# Interface changes in a minibinder against a response regulator receiver protein

The target is a response regulator receiver protein from Pirellulaceae, or possibly one domain of it. Its site centres on a helix, where nonpolar side chains lie among charged ones, and extends onto neighbouring loops.

Target sequence: MKTILVIEDDEADQLLHEVVIKRTRPDIKILKAFDGREALEMLATIDPMPQLILLDINMPVMNGYEFLELYSKRDDHTIPVIAVLTTSDHEFDKEQMAKFPVVKDYLVKPLQPSNMQALQDSVTQKRTAMPL

Starting minibinder, 88 residues: SVREVIEEYRRWLRFMADRERNFPKVKEVLEEEMREASGSEEDQRTNEDIRRRWKGIEKRRAIQVPRMYKDGGEEYLRRLREAEAAEQ

Computed backbone of the complex, before any changes:
């Protein structure tokens, strides 16, 4: 895993994500978007795509659900692993999860160092999950 | 419609309350990370950078968040309950 895009409008959460990621994997490049529209604009022009997108669904300008709706229309939407960050384990129910199969992981904020191994495993498993 | 405006206001209040509750949790995780990484000179420099950035965030937040919302979201929740009662 070389590049993570963090989509998060809150400065405190952005700092925390940076600290946790750099503590566990100092070699990772962190890209930052502070709302969903900024993230979509970045993704339209960057190459290569990040291996992981950390997405806060609770944002004011373009919330995470709105981002996911637009992002899912891209031809390359399956290249990154998408992990959603929520403020509680009650905010993301099964019905909403079913609308966005592109999302591979769901984490409760604040991000913890212990979460980083599961995120790396998700990225690694995607690369090795080839059809037989 | 009036219902749509009230619902948007309620969503905004809940959004703000969640932000207020999350902020101290973020501080706790940052402080723990700084304690665990305190052995090397590089760690000390990183920790000082984190502290400086956190102080800046606190200062900007104090300007952006009205004083009555600094109680961890309780004022936002109180206003939400009042808005729900007024719909009756």
């Amino acid at each position: 895993m070389k590049t993570i895009l963090v989509i998060e409008d809150d400065e405190a959460d952005q700092l925390l994500h940076e600290v946790v990621i750099k503590r566990t994997r100092p070699d990772i490049k962190i890209l930052k978007a502070f709302d969903g529209r900024e993230a979509l604009e970045m993704l339209a022009t960057i190459d290569p795509m990040p291996q992981l997108i950390l997405l806060d669904i609770n944002m004011p300008v373009m919330n995470g659900y709105e981002f996911l709706e637009l992002y899912s229309k891209r031809d390359d939407h399956t290249i990154p692993v998408i992990a959603v960050l929520t403020t509680s384990d009650h905010e993301f129910d099964k019905e909403q999860m079913a609308k966005f199969p592109v999302v591979k992981d769901y984490l409760v904020k604040p991000l913890q160092p212990s979460n980083m191994q599961a995120l790396q495993d998700s990225v690694t498993q995607k690369r090795t999950a080839m059809p037989l | 419609s009036v219902r749509e405006v009230i619902e948007e206001y309620r969503r905004w209040l809940r959004f703000m309350a969640d932000r207020e509750r999350n902020f101290p949790k973020v501080k706790e995780v940052l402080e723990e990370e700084m304690r665990e990484a305190s052995g090397s000179e590089e760690d000390q420099r990183t920790n000082e950078d984190i502290r400086r950035r956190w102080k800046g965030i606190e200062k900007r937040r104090a300007i952006q968040v009205p004083r009555m919302y600094k109680d961890g979201g309780e004022e936002y929740l109180r206003r939400l309950r009042e808005a729900e009662a007024a719909e009756q």

All structures and binding effects described here are computed, not measured. Each candidate is made from, and compared with, the best design so far, called the baseline.

## L30V and W54L

Binder L30 rests against target L15, L16 and V19, and binder W54 against target A12. After these changes, predicted affinity is lower. V30 reaches only target L16, while L54 shifts to target L15. The smaller side chains probably cover the helix less fully, and a new salt bridge from binder R61 to target D10 does not compensate.

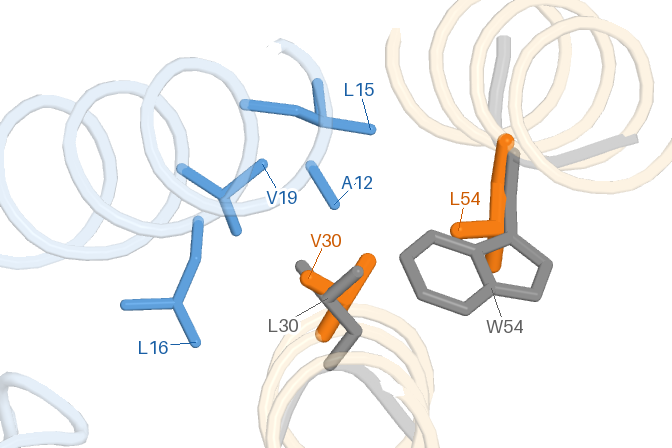
L30V and W54L beside target A12, L15, L16 and V19, with old side chains gray, new ones orange and target residues blue. In every panel, a dashed line is a polar contact in that particular model; only those that persist from model to model count as bonds in the text.

## K25L and Y76F

Binder K25 lies against target P110, while Y76 has no stable target contact. The pair probably brings a gain in modelled affinity and enters the baseline. L25 keeps the proline contact, and leucine plausibly suits that nonpolar ring better than lysine. Binder D18 also gains a hydrogen bond to target T87 and loses an unfavourable approach to target E91. Neither change is tested alone.

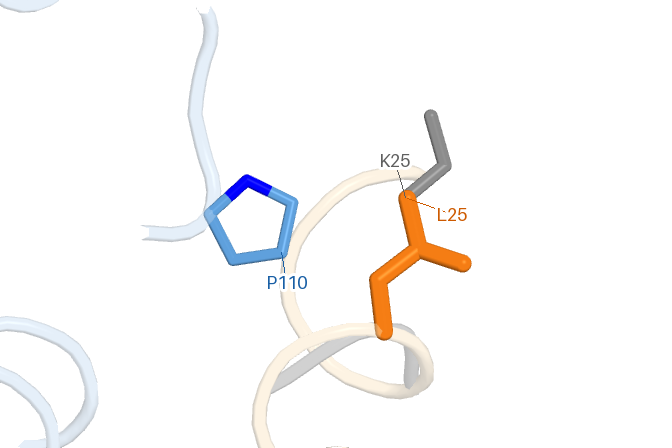
K25L beside target P110.

## E33I and R79K

Binder E33 touches target V19 and P113 and forms a salt bridge and backbone hydrogen bond with target R23. Binder R79 lies outside the interface. The changes are predicted to enhance affinity, and both are carried forward. I33 gives up the polar bonds but nestles against all three target residues. A nonpolar side chain may fit this patch better, although R79K could also contribute.

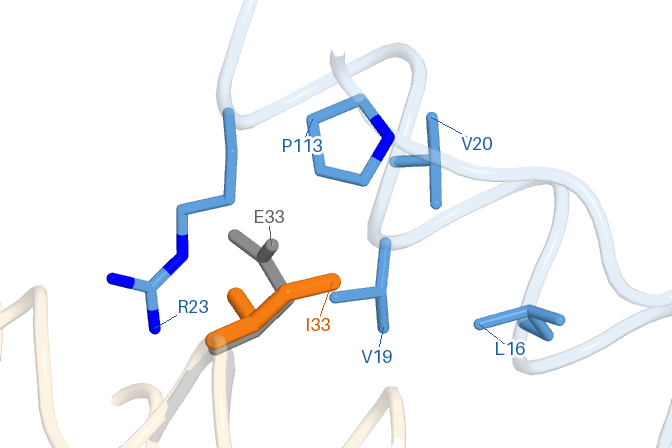
E33I among target V19, R23 and P113.

## I33Y and I50L

Binder I33 contacts target V19, R23 and P113, and I50 shares that valine. Next to the baseline, this candidate is predicted to bind worse. Y33 adds target V20 and L50 adds target L15, but binder D18 and N22 lose their contacts with target T87 and K109, respectively. The new shapes may unsettle the other end of the interface.

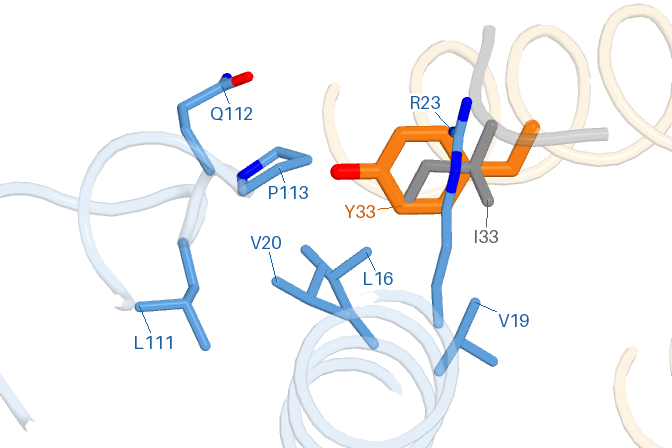
I33Y among target V19, V20, R23 and P113.

## V29R and R53M

Binder V29 meets target L16, P110 and Q112. Binder R53 lies along target L15 and pairs with target E18, near the like-charged K32. This candidate is expected to bind more weakly than the baseline. R29 loses the proline, and M53 retains only the leucine contact. Placing a charge in a largely nonpolar patch, removing the salt bridge, or both may be responsible.

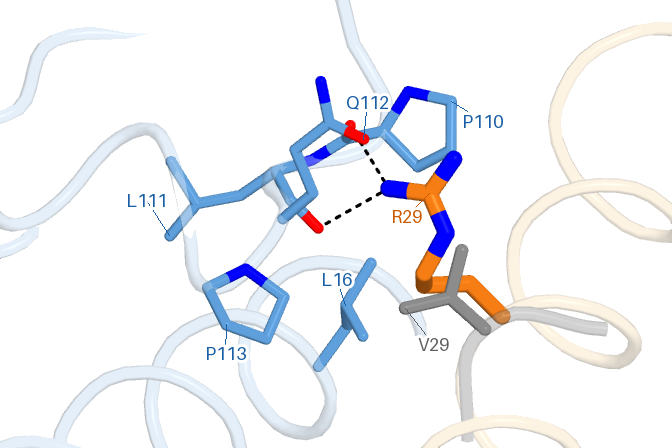
V29R beside target L16, P110 and Q112.

## R53H and I57Y

Binder R53 engages target L15 and E18, while I57 covers target E11, A12 and L15. After these changes, computed affinity is far lower. H53 loses the salt bridge and only grazes target L15, which Y57 no longer reaches. Uncovering this leucine while breaking the charge pair is a likely cause.

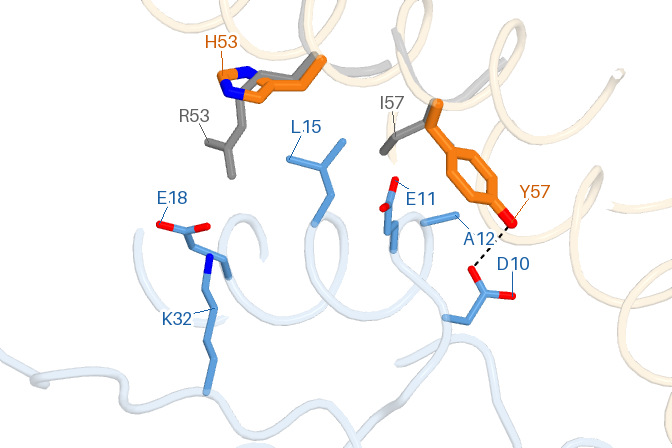
R53H and I57Y near target E11, A12, L15 and E18.

## F23T and L30G

Binder F23 touches target A12, and L30 now touches target L16 and V19. The predictions point to a large loss in affinity. T23 makes no lasting contact, G30 scarcely reaches target L16, and binder R19 loses its salt bridge to target D9. Removing so much side chain probably hollows out the interface, despite contacts gained elsewhere.

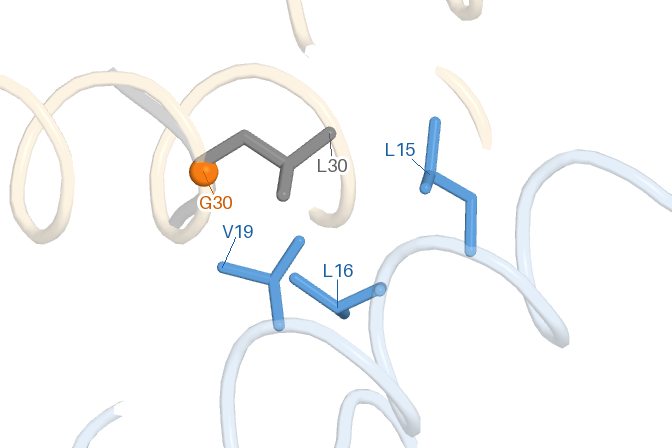
L30G facing target L15, L16 and V19.

## F15M and T46I

Binder F15 sits against target N58 and P60, while T46 brushes target R23. The changes are computed to be neutral and are not retained. M15 preserves both loop contacts, suggesting that methionine can stand in for the ring, and I46 has no persistent partner.

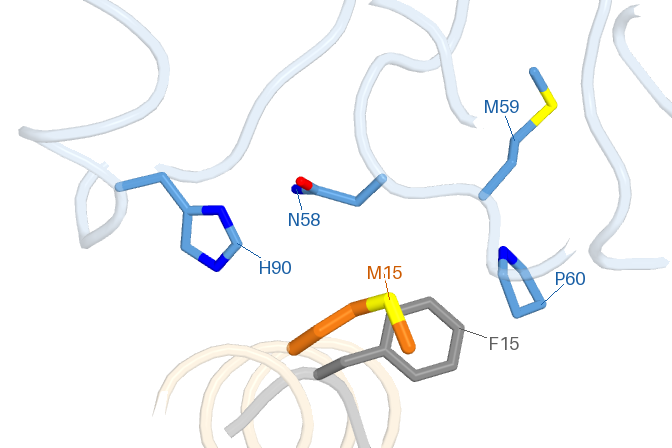
F15M near target N58, M59 and P60.

## T46R and E74R

Binder T46 is only just within reach of target R23, and E74 makes no regular contact. The candidate and baseline bind about equally well in the model, so the baseline stands. Neither arginine engages the target, which probably explains the tolerance.

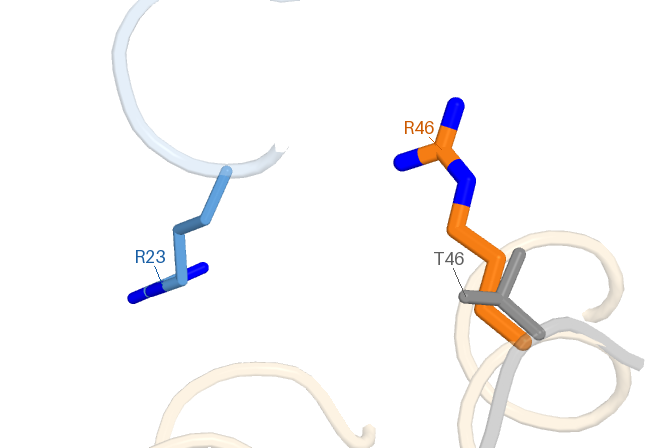
T46R near target R23.

## D18Y and L25S

Binder D18 hydrogen-bonds to target T87, and L25 covers target P110. This candidate is predicted to bind far more weakly than the baseline. Y18 forms hydrogen bonds to target D13 and K109, but S25 nearly loses the proline, and binder F15, R19 and N22 each lose a contact. Both an uncovered proline and disruption by the bulky tyrosine are plausible causes.

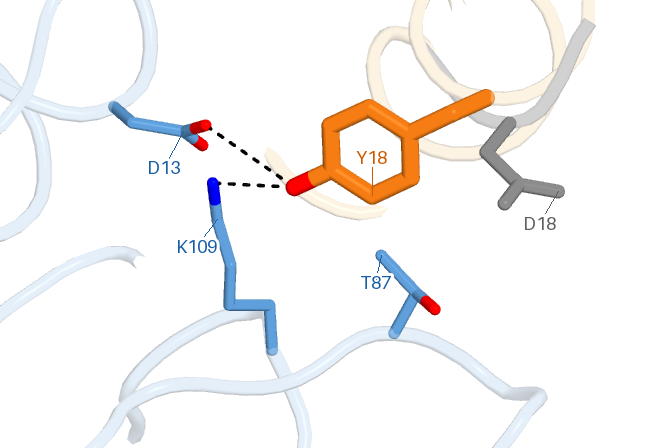
D18Y among target D13, T87 and K109.

## A37K and T46E

Binder A37, in a loop, and T46, on the second helix, both skim target R23. After these changes, modelled affinity is lower. K37 stays marginal, while E46 gains a salt bridge to that arginine. The contacts do not explain the loss.

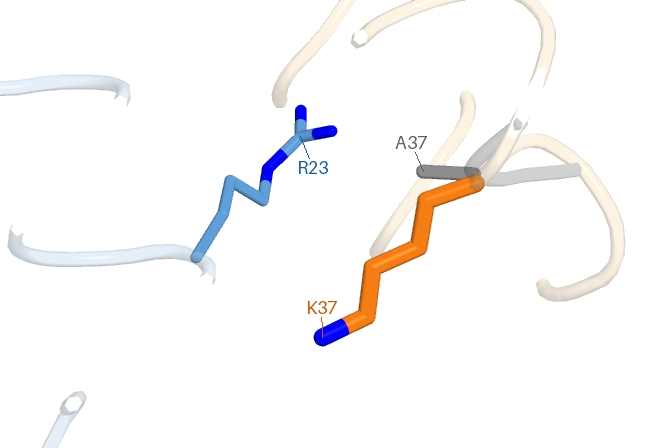
A37K near target R23.

## N22F and Q64H

Binder N22 hydrogen-bonds to target D13 and leans on target K109, while Q64 grazes target E11. The likely result is a loss in predicted affinity. F22 contacts target T87, K109 and P110 but cannot make the hydrogen bond, and H64 has no partner. Binder L25 also loses the proline, so the ring may displace a useful neighbour.

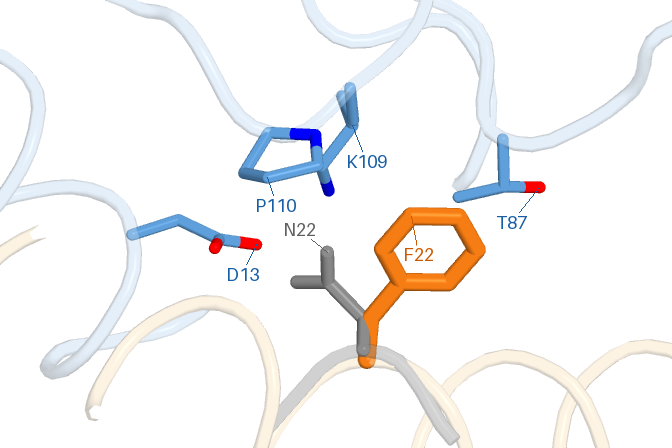
N22F among target D13, T87, K109 and P110.

## F15W and D18L

Binder F15 contacts target N58 and P60, and D18 bonds to target T87. The pair is predicted to reduce affinity. W15 keeps the proline and hydrogen-bonds to target D9, which loses its salt bridge with binder R19. L18 only brushes target N58 and T87. The original polar pairings are probably worth more than their replacement.

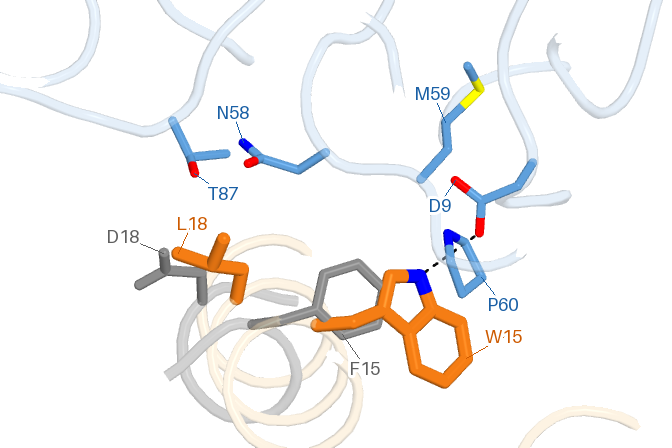
F15W and D18L near target D9, N58, P60 and T87.

## E32R and E48A

Neither binder glutamate holds a consistent target contact. Next to the baseline, this candidate is expected to bind about equally well, and it is not kept. R32 gains a hydrogen bond to target Q112, while binder N22 leaves target K109. These effects may cancel, or each may be small.

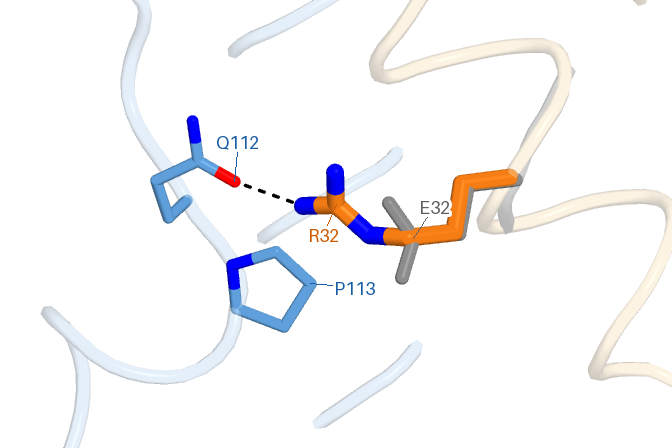
E32R near target Q112 and P113.

## I50V and R61V

Binder I50 touches target V19, while R61 has no steady partner. The candidate is computed to bind far more weakly than the baseline. Its placement on the target is too uncertain for contacts to explain the result or implicate either change.

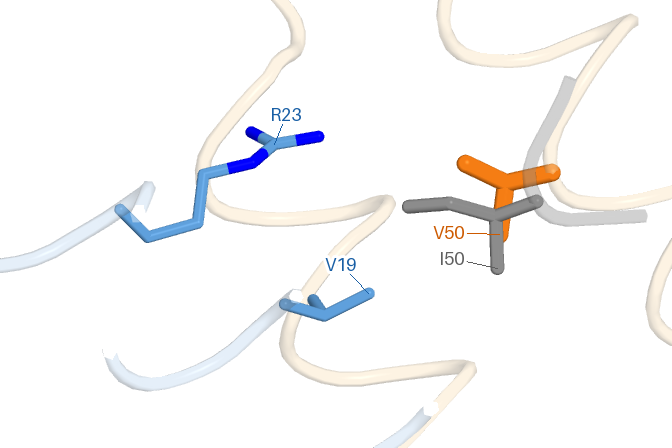
I50V near target V19 and R23, with the candidate laid onto the baseline's pose.

## V26F and L30Y

Binder V26 fits against target A12 and L16, and L30 against target L16 and V19. After these changes, predicted affinity is much lower. F26 trades target A12 for D13, K109 and P110, while Y30 hardly meets target L16. Binder D18 and N22 lose their hydrogen bonds, suggesting that the rings together are too bulky for the original fit.

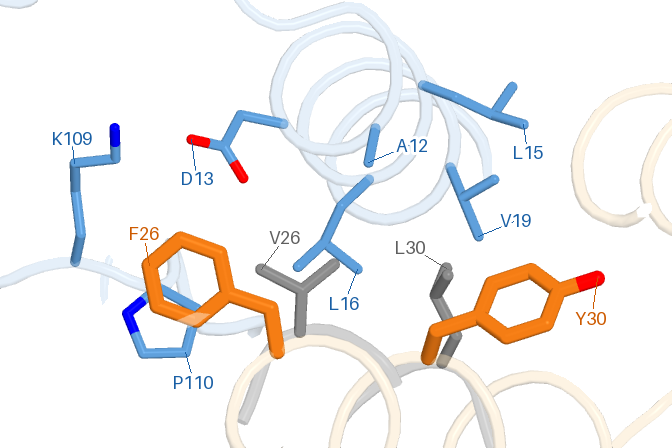
V26F and L30Y among target A12, D13, L16, V19, K109 and P110.

## The design with K25L, E33I, Y76F and R79K

The best design is the third candidate. It is predicted to bind far better than the starting minibinder, and its interface is modelled with confidence.

Final sequence: SVREVIEEYRRWLRFMADRERNFPLVKEVLEEIMREASGSEEDQRTNEDIRRRWKGIEKRRAIQVPRMYKDGGEEFLRKLREAEAAEQ

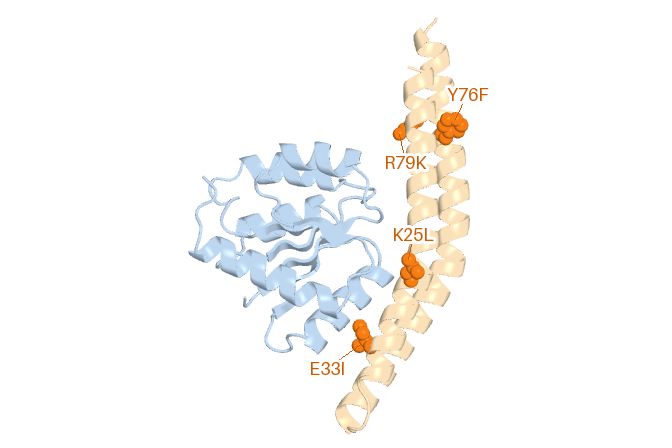
The final complex, with the target pale blue, the binder pale orange and side chains that differ from the start as orange spheres.

Because the changes come in pairs, preferences at single positions remain inferences. The predictions favour medium-sized aliphatic side chains at binder 25, 26, 29, 30, 33, 50 and 57, covering target A12, L15, L16, V19, P110 and P113. Binder F23 and W54 add aromatic cover over target A12, and binder 15 accepts phenylalanine or methionine.

Around this core, the predictions favour keeping the polar pairs: binder D18 with target T87, R19 with target D9, N22 with target D13, and R53 with target E18. They disfavour shrinking the core, adding charge to it, or crowding it with new aromatic rings. Extra polar bonds from binder 32 or 46, at the rim, come with no predicted gain.